# An antibody Fv against a DUF5666 domain-containing protein from Trebonia sp.

Target sequence: TGPGRGQAIRLEMGGKVTAVSATSITVAGPDHQVTAVVTSATKVSGRVSGIRGVKTGDLVSVQATGTGGELTATAIQDPASLP

Starting heavy and light chains, each numbered sequentially: VH: EVQLQQSGPELVKPGASVKMSCKASGYTFDLTYMHWVKQKPGQGLEWIGYILAGLGKTKYNEKFKGKATLTSDKSSSTAYMELSSLTSEDSAVYYCARGFLMAYWGQGTLVTVSA VL: DIVMTQSPATLSVTPGDRVSLSCRASQSIDAWLHWYRQKSHESPRLLIKYASYRESGIPSRFSGSGSGSDFTLSINSVEPEDVGVYYCQNYYSGTVTFGSGTKLEIK

In silico complex, binder last:
Amino acid sequence: TGPGRGQAIRLEMGGKVTAVSATSITVAGPDHQVTAVVTSATKVSGRVSGIRGVKTGDLVSVQATGTGGELTATAIQDPASLP
Amino acid sequence: EVQLQQSGPELVKPGASVKMSCKASGYTFDLTYMHWVKQKPGQGLEWIGYILAGLGKTKYNEKFKGKATLTSDKSSSTAYMELSSLTSEDSAVYYCARGFLMAYWGQGTLVTVSA
Amino acid sequence: DIVMTQSPATLSVTPGDRVSLSCRASQSIDAWLHWYRQKSHESPRLLIKYASYRESGIPSRFSGSGSGSDFTLSINSVEPEDVGVYYCQNYYSGTVTFGSGTKLEIK
């Protein structure tokens, strides 16, 4: 058991997008991977706006919150600088 | 806005240990990186390692394994670094830097190791 | 381990000059490359992230380019406040590495 059992956690992480859809994003950092739910409240910024502009291969930073293992993205910054 | 306040300067003898702190205030992320960086006078930046605040997970530059120990206290939003078996080579300014991208830096803690 | 080589070591310029600072990685790091400036007696400040994306609050005269192993920070019209040491940094394979720095001075 780790932190966040029965408590909300807040995550900030960066990495390469390995999967993305209208409702989900998976980001692989150098030494770990995170999947977060994307909602209408998720702010997407950088060189793109909106989740539709985020592509696999993009390098992003992600802020997310969650309880008990499911993370919801609150912000995604996408410089759109690499495939 | 995140602000990082580091503990004050330390004057210590060879062979001793020192523990310094880095307190985050303002909006902070419970699970995010706190990096530590060494800078000897007039020299460049050298990464020591990080702790993932809230989880207590650490990663170290191999050069600093056994020299530096990183810990944190989530309830006070404070990260700590302890340097052991001090020598003159450890005299430096030590910075904490928060976030995956090191966007927020503390003001540095000067450690002077003097006989 | 990734070695970051910065050149030149020192760059002396006149205000208004356009300058370029080089950072070369010993292997491909995609765009996992960030630039910082450290003014005398201050902490480093993030300028450019992911090779080319300017951090909030950084003047538009700063720009970054490159990918893979060859990266450039450009200042299109140097101002006296730009004096300092510029570091490139990568976070690839879980290890953070800083370059040796380029000192920018005003003549």

All structures and effects on binding described here are computed predictions, and none was measured.

## Trial 1: light R54L

The predicted effect of light R54L on binding was neutral. Neither the arginine nor the leucine at this CDR-L2 position made steady contact with the target, so exchanging a charge for a hydrocarbon left the interface with little to gain or lose. The starting design remained the parent, the design on which each trial was built and against which it was judged.

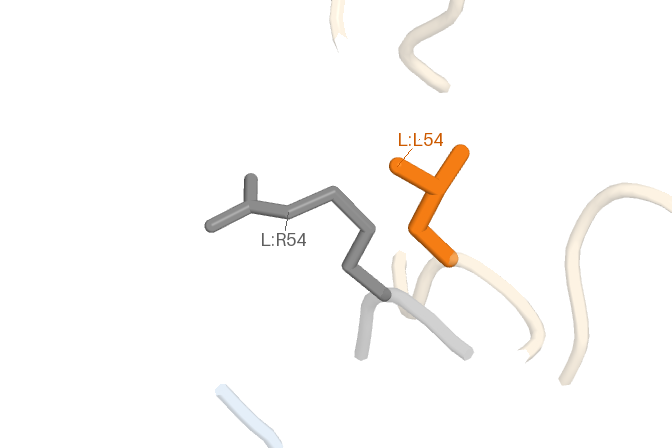
Light R54L, with no target residue near enough to draw; close-ups show old side chains in gray, new ones in orange and target residues in blue. Dashes in these pictures mark polar contacts in a single prediction; the text follows the consensus of the predictions, so the two can differ.

## Trial 2: heavy T32I and A103Q

In a word, the prediction for heavy T32I with A103Q was neutral. Thr32 in CDR-H1 had donated a hydrogen bond to target Glu12, whereas isoleucine, lacking a hydroxyl, only grazed it. In CDR-H3, Gln103 formed a hydrogen bond to the same glutamate, where alanine had made no steady contact. One donor may simply have replaced another. Neither change was kept.

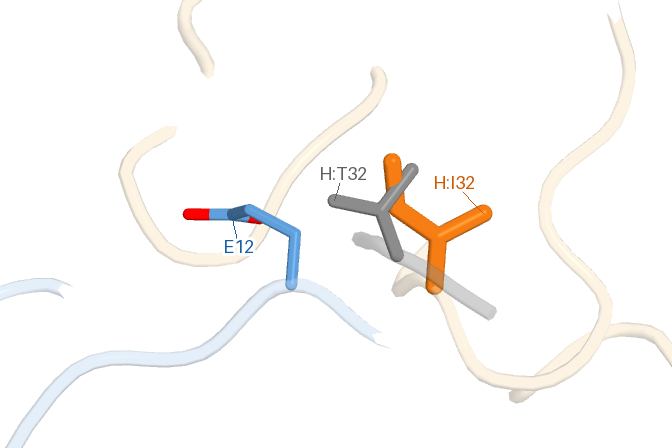
Heavy T32I beside target Glu12.

## Trial 3: heavy T28A, Y33R and L55I

Together, heavy T28A, Y33R and L55I were a large predicted loss for binding. In the parent, CDR-H1 Thr28 had brushed target Arg10, Tyr33 had lain lightly against target Asp31 and His32, and CDR-H2 Leu55 had made no steady contact. An arginine near Asp31 might seem attractive, but the variant could not be placed on the target with confidence. Such faint original contacts did not explain the loss, and no single change could be blamed. All three were dropped.

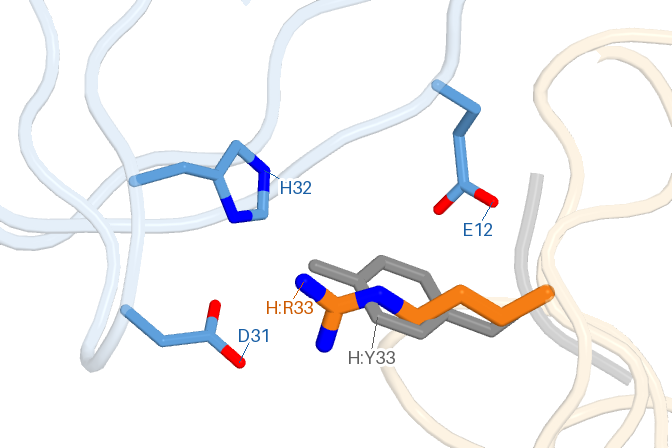
Heavy Y33R near target Glu12, Asp31 and His32, with the variant laid onto the parent's pose.

## Trial 4: light G94D

Against the target, light G94D made for an essentially unchanged binder in the prediction. The CDR-L3 glycine had skimmed target Pro30 and Asp31. Aspartate packed against Pro30, the pose shifted, and heavy Tyr33 came to rest on target Met13. The added packing may have been offset by bringing a carboxylate toward an already acidic loop. The parent was retained.

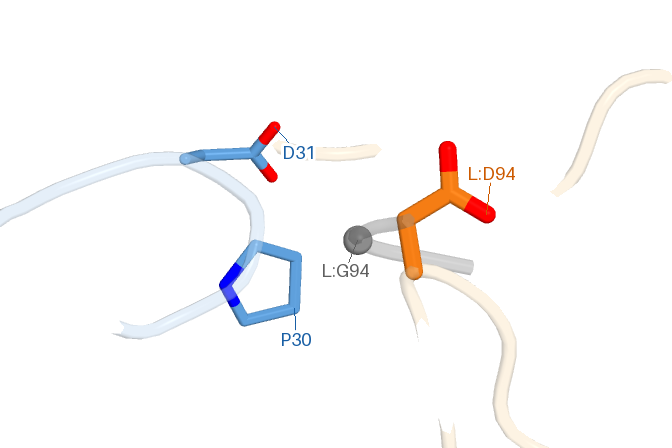
Light G94D beside target Pro30 and Asp31.

## Trial 5: heavy F100M

The heavy F100M substitution reduced predicted affinity for the target. Phe100 in CDR-H3 had packed against target Met13, Gly14 and Pro30 while making a backbone hydrogen bond to Glu12. With methionine, no reliable pose emerged. Glycine leaves the face of a strand exposed, and a flat, rigid ring probably covered that surface better than a flexible chain of similar hydrophobicity. Phenylalanine stayed.

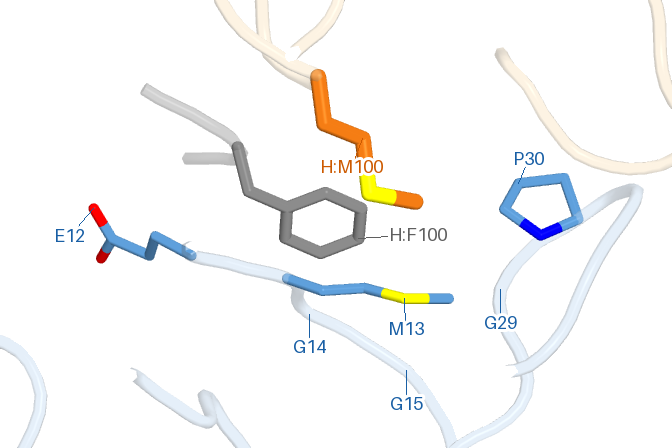
Heavy F100M among target Glu12, Met13, Gly14, Gly15, Gly29 and Pro30.

## Trial 6: light W32F

Light W32F appeared detrimental to predicted binding. The CDR-L1 tryptophan had spanned target Gly15, Pro30 and Leu59, and the phenylalanine variant had no dependable placement. Although the change preserved aromatic character, a single ring was presumably too small to bridge those separate parts of the target. Tryptophan was retained.

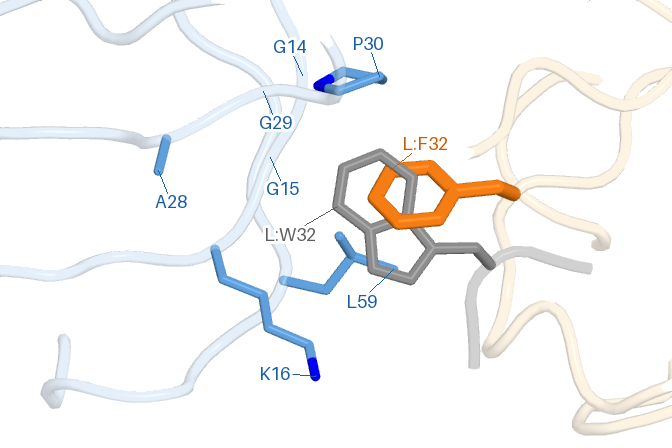
Light W32F among target Gly14, Gly15, Lys16, Ala28, Gly29, Pro30 and Leu59.

## Trial 7: heavy L101F and light Y91R

The predicted effect of heavy L101F with light Y91R was favorable. Leu101 in CDR-H3 had scarcely reached target Glu12, but phenylalanine packed on Gly14 and Ser61, adding another ring over small strand residues. In CDR-L3, Tyr91 had packed on target Pro30, and arginine instead formed a salt bridge with Asp31.

Other contacts appeared too. Heavy Asp30 and light Tyr50 gained hydrogen bonds to the target backbone at Arg10 and Gly15, respectively, and heavy Tyr33 packed on target Asp31. Both changes were chemically plausible contributors, and this trial could not separate them. The double variant became the parent.

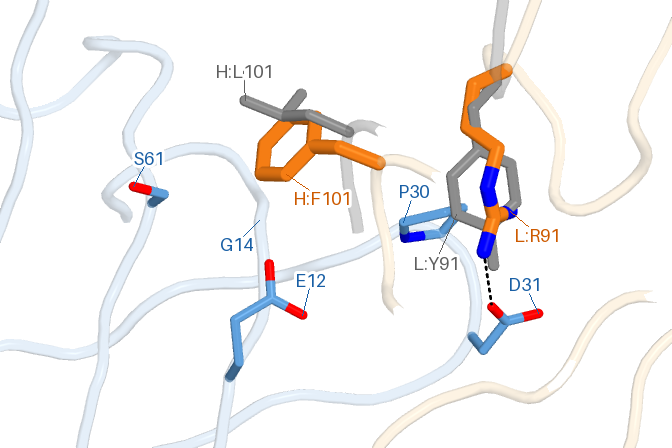
Light Y91R and heavy L101F with target Glu12, Gly14, Pro30, Asp31 and Ser61.

## Trial 8: heavy F29L and light Y50H

Summed up in a word, heavy F29L with light Y50H was predicted to be worse. Phe29 in CDR-H1 had packed on target Arg10, Leu11, Glu12 and Gln63, while leucine held no steady contact. Tyr50 in CDR-L2 had packed on target Leu59 and Val60 and hydrogen-bonded to the backbone of Gly15 and Val60. The shorter histidine kept only the Leu59 contact.

Heavy Thr28 and Asp30 also lost their hydrogen bonds involving target Arg10. Extra packing by heavy Phe101 and light Trp32 evidently did not compensate. Either smaller side chain could have been responsible, and both were discarded.

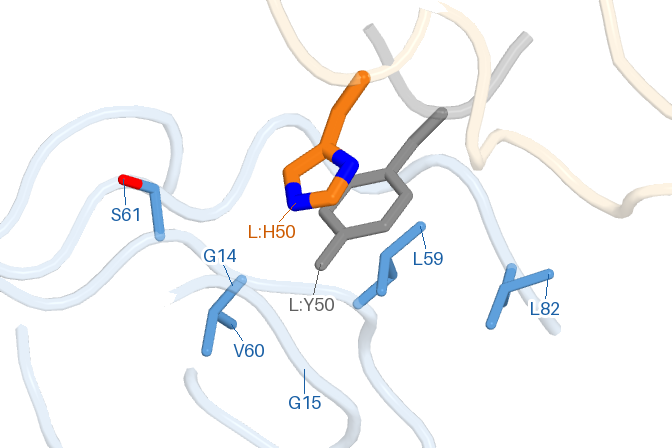
Light Y50H with target Gly14, Gly15, Leu59, Val60, Ser61 and Leu82.

## Trial 9: heavy F100M and F101R

Heavy F100M with F101R was a severe loss for modelled binding. Met100 retained packing on target Gly14 but lost Met13, Pro30 and the backbone hydrogen bond to Glu12. Arg101 gave up the packing on target Gly14 and Ser61 for a salt bridge with Glu12. The pose shifted, and heavy Thr28 and Phe29 lost contacts as a few new ones formed elsewhere.

The ion pair apparently could not replace the two CDR-H3 rings. Since F100M had already fared poorly alone, the arginine's own share was uncertain. The parent stood.

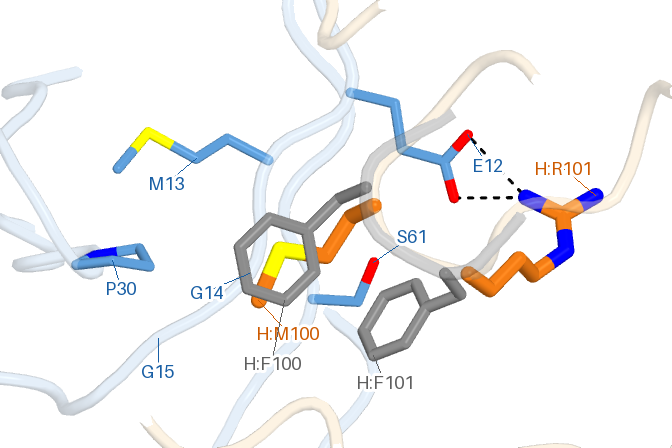
Heavy F100M and F101R with target Glu12, Met13, Gly14, Gly15, Pro30 and Ser61.

## Trial 10: heavy F101S

Against the target, heavy F101S made for a weaker predicted binder. Serine left the packing on target Gly14 and Ser61 behind and only brushed Glu12, much as the original leucine had. Light Tyr50 now packed on Ser61 but lost both hydrogen bonds to the target backbone, and heavy Lys57 lost one to the backbone of target Asp31. This single change suggested that Phe101 both covered the strand surface and helped seat neighboring contacts, so the ring was kept.

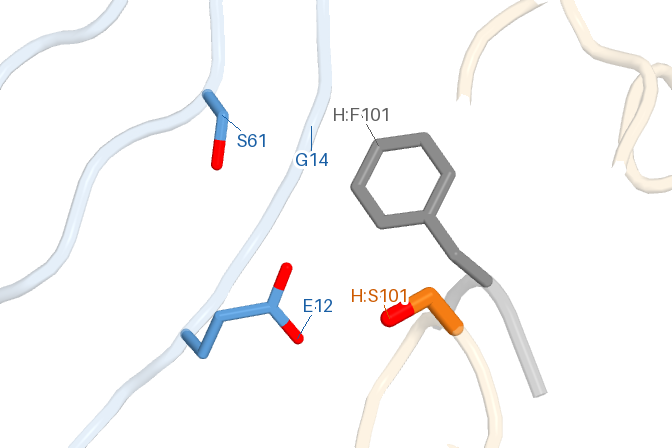
Heavy F101S near target Glu12, Gly14 and Ser61.

## Trial 11: light R91M

The light R91M substitution was neutral with respect to predicted affinity. The salt bridge to target Asp31 disappeared, and methionine packed on Pro30, as the starting tyrosine had. Light Trp32 gained contact with target Gly29, while heavy Tyr33 lost its packing on Asp31.

This position thus seemed to accept either charge pairing or nonpolar packing. Taken with trial 10, that pointed to heavy Phe101 as the likelier source of the gain in trial 7. Arg91 remained in the parent.

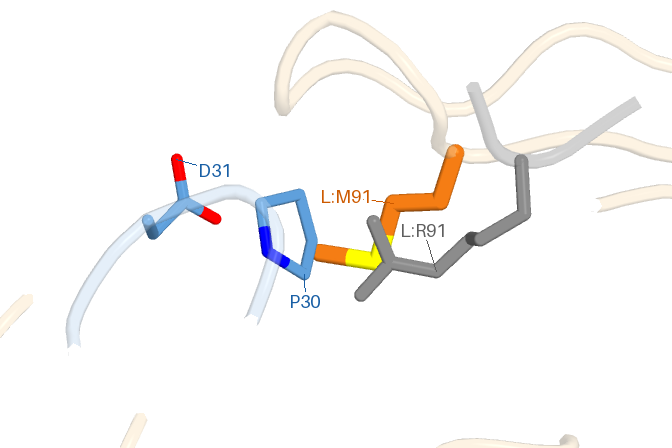
Light R91M beside target Pro30 and Asp31.

## Trial 12: light Y50H and S93Y

Light Y50H with S93Y appeared harmful to computed binding. His50 traded the tyrosine's contacts at target Gly15, Leu59 and Val60 for a hydrogen bond to Ser61 and packing on Pro79. In CDR-L3, Tyr93 packed on target Gly29 and Pro30, where serine had only grazed the proline. The pose moved, and heavy Thr28 and Phe29 lost their hold on target Arg10, with Phe29 also leaving Leu11.

Both variants carrying His50 had now lost ground, which implicated the missing tyrosine, although each included a second change. Neither change was carried forward.

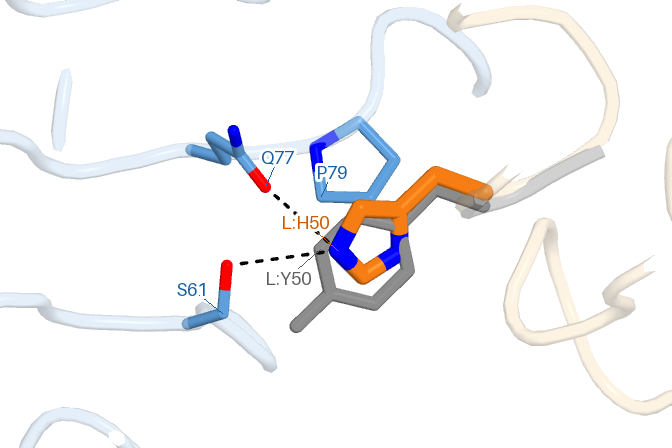
Light Y50H with target Ser61, Gln77 and Pro79, with the parent laid onto the new pose.

## Trial 13: heavy T28Q and F29E, light G94T

The combined effect of heavy T28Q, heavy F29E and light G94T on predicted binding was detrimental. Gln28 lost the backbone hydrogen bond to target Arg10. Glu29 merely touched that arginine, forming no salt bridge and surrendering the phenylalanine's broad packing. Heavy Thr32 also lost its hydrogen bond to target Glu12.

Light Thr94 packed on target Pro30 and Asp31 more fully than glycine had, but the net result was still unfavorable. A loosened CDR-H1 was a reasonable explanation, though no change was isolated. All three were set aside.

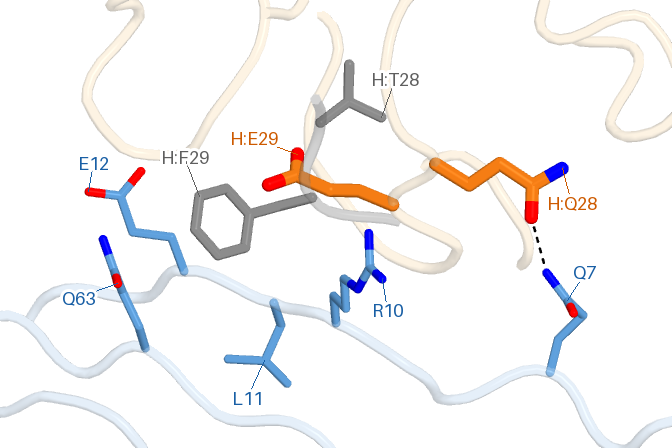
Heavy F29E and T28Q with target Gln7, Arg10, Leu11, Glu12 and Gln63.

## Trial 14: heavy A103Q

For heavy A103Q alone, the one-word prediction was better. Alanine had made no steady contact, whereas glutamine just reached target Glu12, without the hydrogen bond seen in trial 2. Heavy Asp30 also gained packing on target Ile9. A polar amide is a reasonable neighbor for a carboxylate, but these small differences did not clearly explain the improvement. The earlier neutral result had involved a different parent and an accompanying change. Gln103 joined the parent.

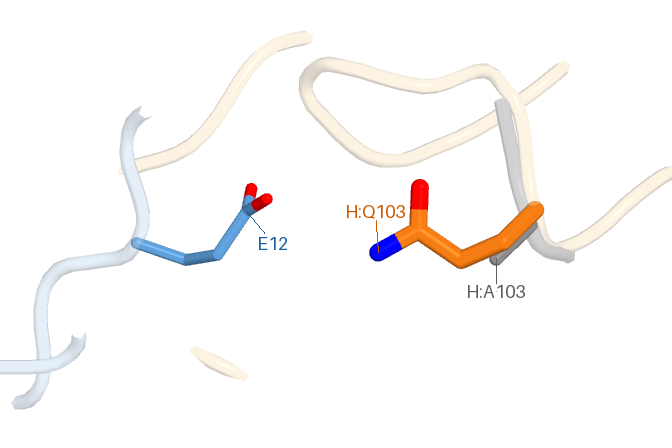
Heavy A103Q near target Glu12.

## Trial 15: heavy T32I

Heavy T32I was binding-neutral in the prediction. Isoleucine gave up the hydrogen bond to target Glu12 and packed on Arg10, while heavy Lys59 lost a salt bridge with target Asp31. The threonine hydroxyl therefore seemed dispensable, perhaps because nonpolar contact made up for it. The parent kept Thr32.

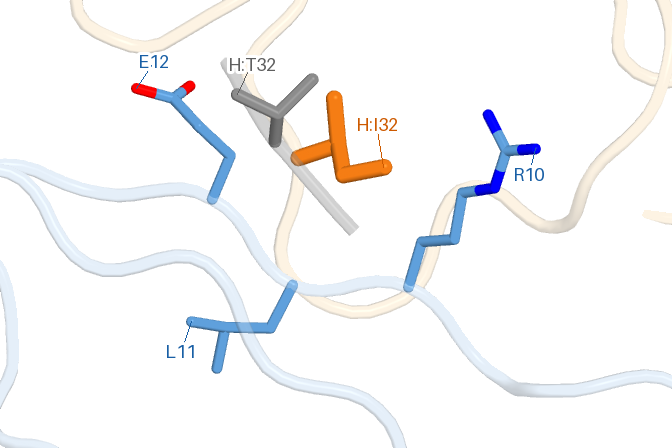
Heavy T32I with target Arg10, Leu11 and Glu12.

## Trial 16: heavy T32I, light D30E and S93T

Against the target, heavy T32I with light D30E and S93T made for a better predicted binder. Heavy Ile32 again lacked the hydrogen bond and only brushed target Arg10 and Glu12. Light Glu30 in CDR-L1 preserved the aspartate's salt bridge to target Lys16, and light Thr93 touched Pro30 as lightly as serine had. Heavy Asp30 and Phe101 gained packing on target Arg10 and Gly14, respectively, while heavy Phe29 withdrew from Arg10, Leu11 and Glu12.

Because T32I alone had been neutral on this parent, the gain probably required at least one light-chain change. The longer glutamate may have reached the lysine more comfortably, but the contacts gave no clear answer. All three changes were carried forward.

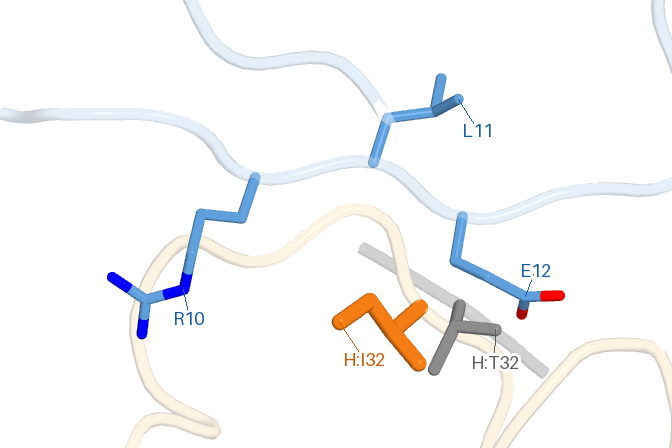
Heavy T32I in the triple variant, with target Arg10, Leu11 and Glu12.

## Trial 17: heavy A53T and light Y53D

The heavy A53T and light Y53D substitutions together lowered predicted affinity. Heavy position 53, in CDR-H2, made no steady contact with either side chain. Light Tyr53 in CDR-L2 had packed on target Pro79 and Ala80; aspartate kept the proline contact, lost the alanine and hydrogen-bonded to Gln77. Heavy Phe29 regained its strand packing, but heavy Asp30 and Leu31 lost packing on target Arg10 and Ile9.

Replacing a ring with a charge beside a nonpolar loop was the likelier cause, although an indirect effect of the threonine could not be excluded. Both changes were dropped.

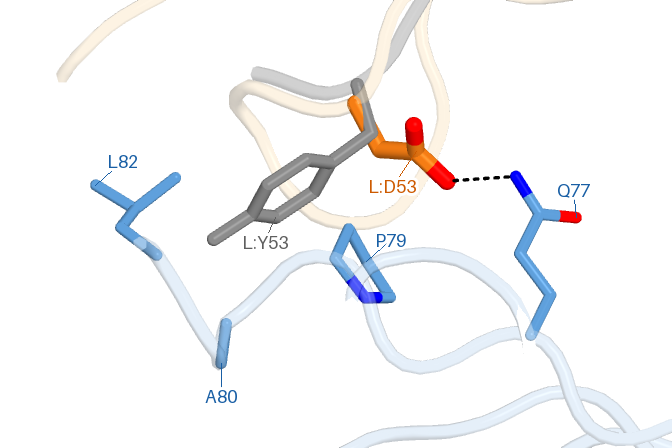
Light Y53D with target Gln77, Pro79, Ala80 and Leu82.

## The final design

The best design came from trial 16 and carried heavy T32I, L101F and A103Q with light D30E, Y91R and S93T. It was predicted to bind far better than the starting design, with a confidently modelled interface.

Final sequences: VH: EVQLQQSGPELVKPGASVKMSCKASGYTFDLIYMHWVKQKPGQGLEWIGYILAGLGKTKYNEKFKGKATLTSDKSSSTAYMELSSLTSEDSAVYYCARGFFMQYWGQGTLVTVSA VL: DIVMTQSPATLSVTPGDRVSLSCRASQSIEAWLHWYRQKSHESPRLLIKYASYRESGIPSRFSGSGSGSDFTLSINSVEPEDVGVYYCQNRYTGTVTFGSGTKLEIK

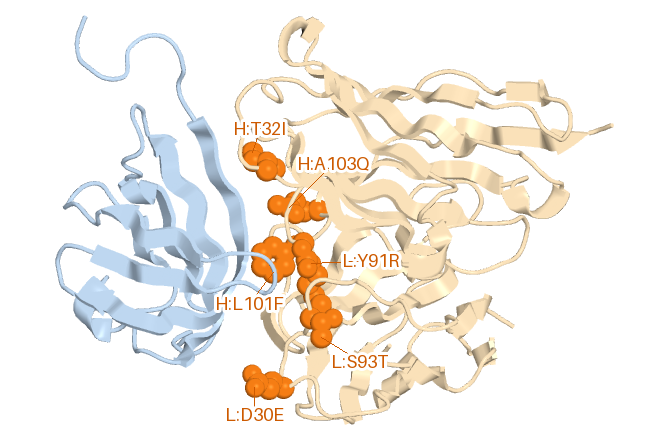
The whole final complex, with the target in pale blue, the binder in pale orange and side chains that differ from the start as orange spheres.

## What the predictions favor against this target

The predictions favored broad aromatic side chains over target Gly14 and Gly15 and the adjoining Pro30, Leu59 and Ser61. Heavy Phe100, heavy Phe101 and light Trp32 had the firmest support, since replacing each alone weakened predicted binding. Tyrosines at light 50, reaching the target backbone, and light 53, covering target Pro79 and Ala80, were also favored, on evidence from combined changes only.

Around this core, heavy Leu31 paired backbone to backbone with target Arg10 and Glu12. Acidic residues at heavy 30 and light 30 met target Arg10 and Lys16, and light framework Lys49 hydrogen-bonded to Gln77. Target Asp31 was engaged by heavy Tyr33, heavy Tyr50 and light Arg91, although methionine served about as well at the last position. Glutamine was preferred to alanine at heavy 103, and heavy 32 accepted threonine or isoleucine. Heavy Phe29 was ambiguous: variants replacing it fared worse, yet in the final design it packed only on target Gln7.

The predictions argued against shrinking the central rings, replacing them with flexible chains, or trading their packing for an isolated salt bridge or hydrogen bond.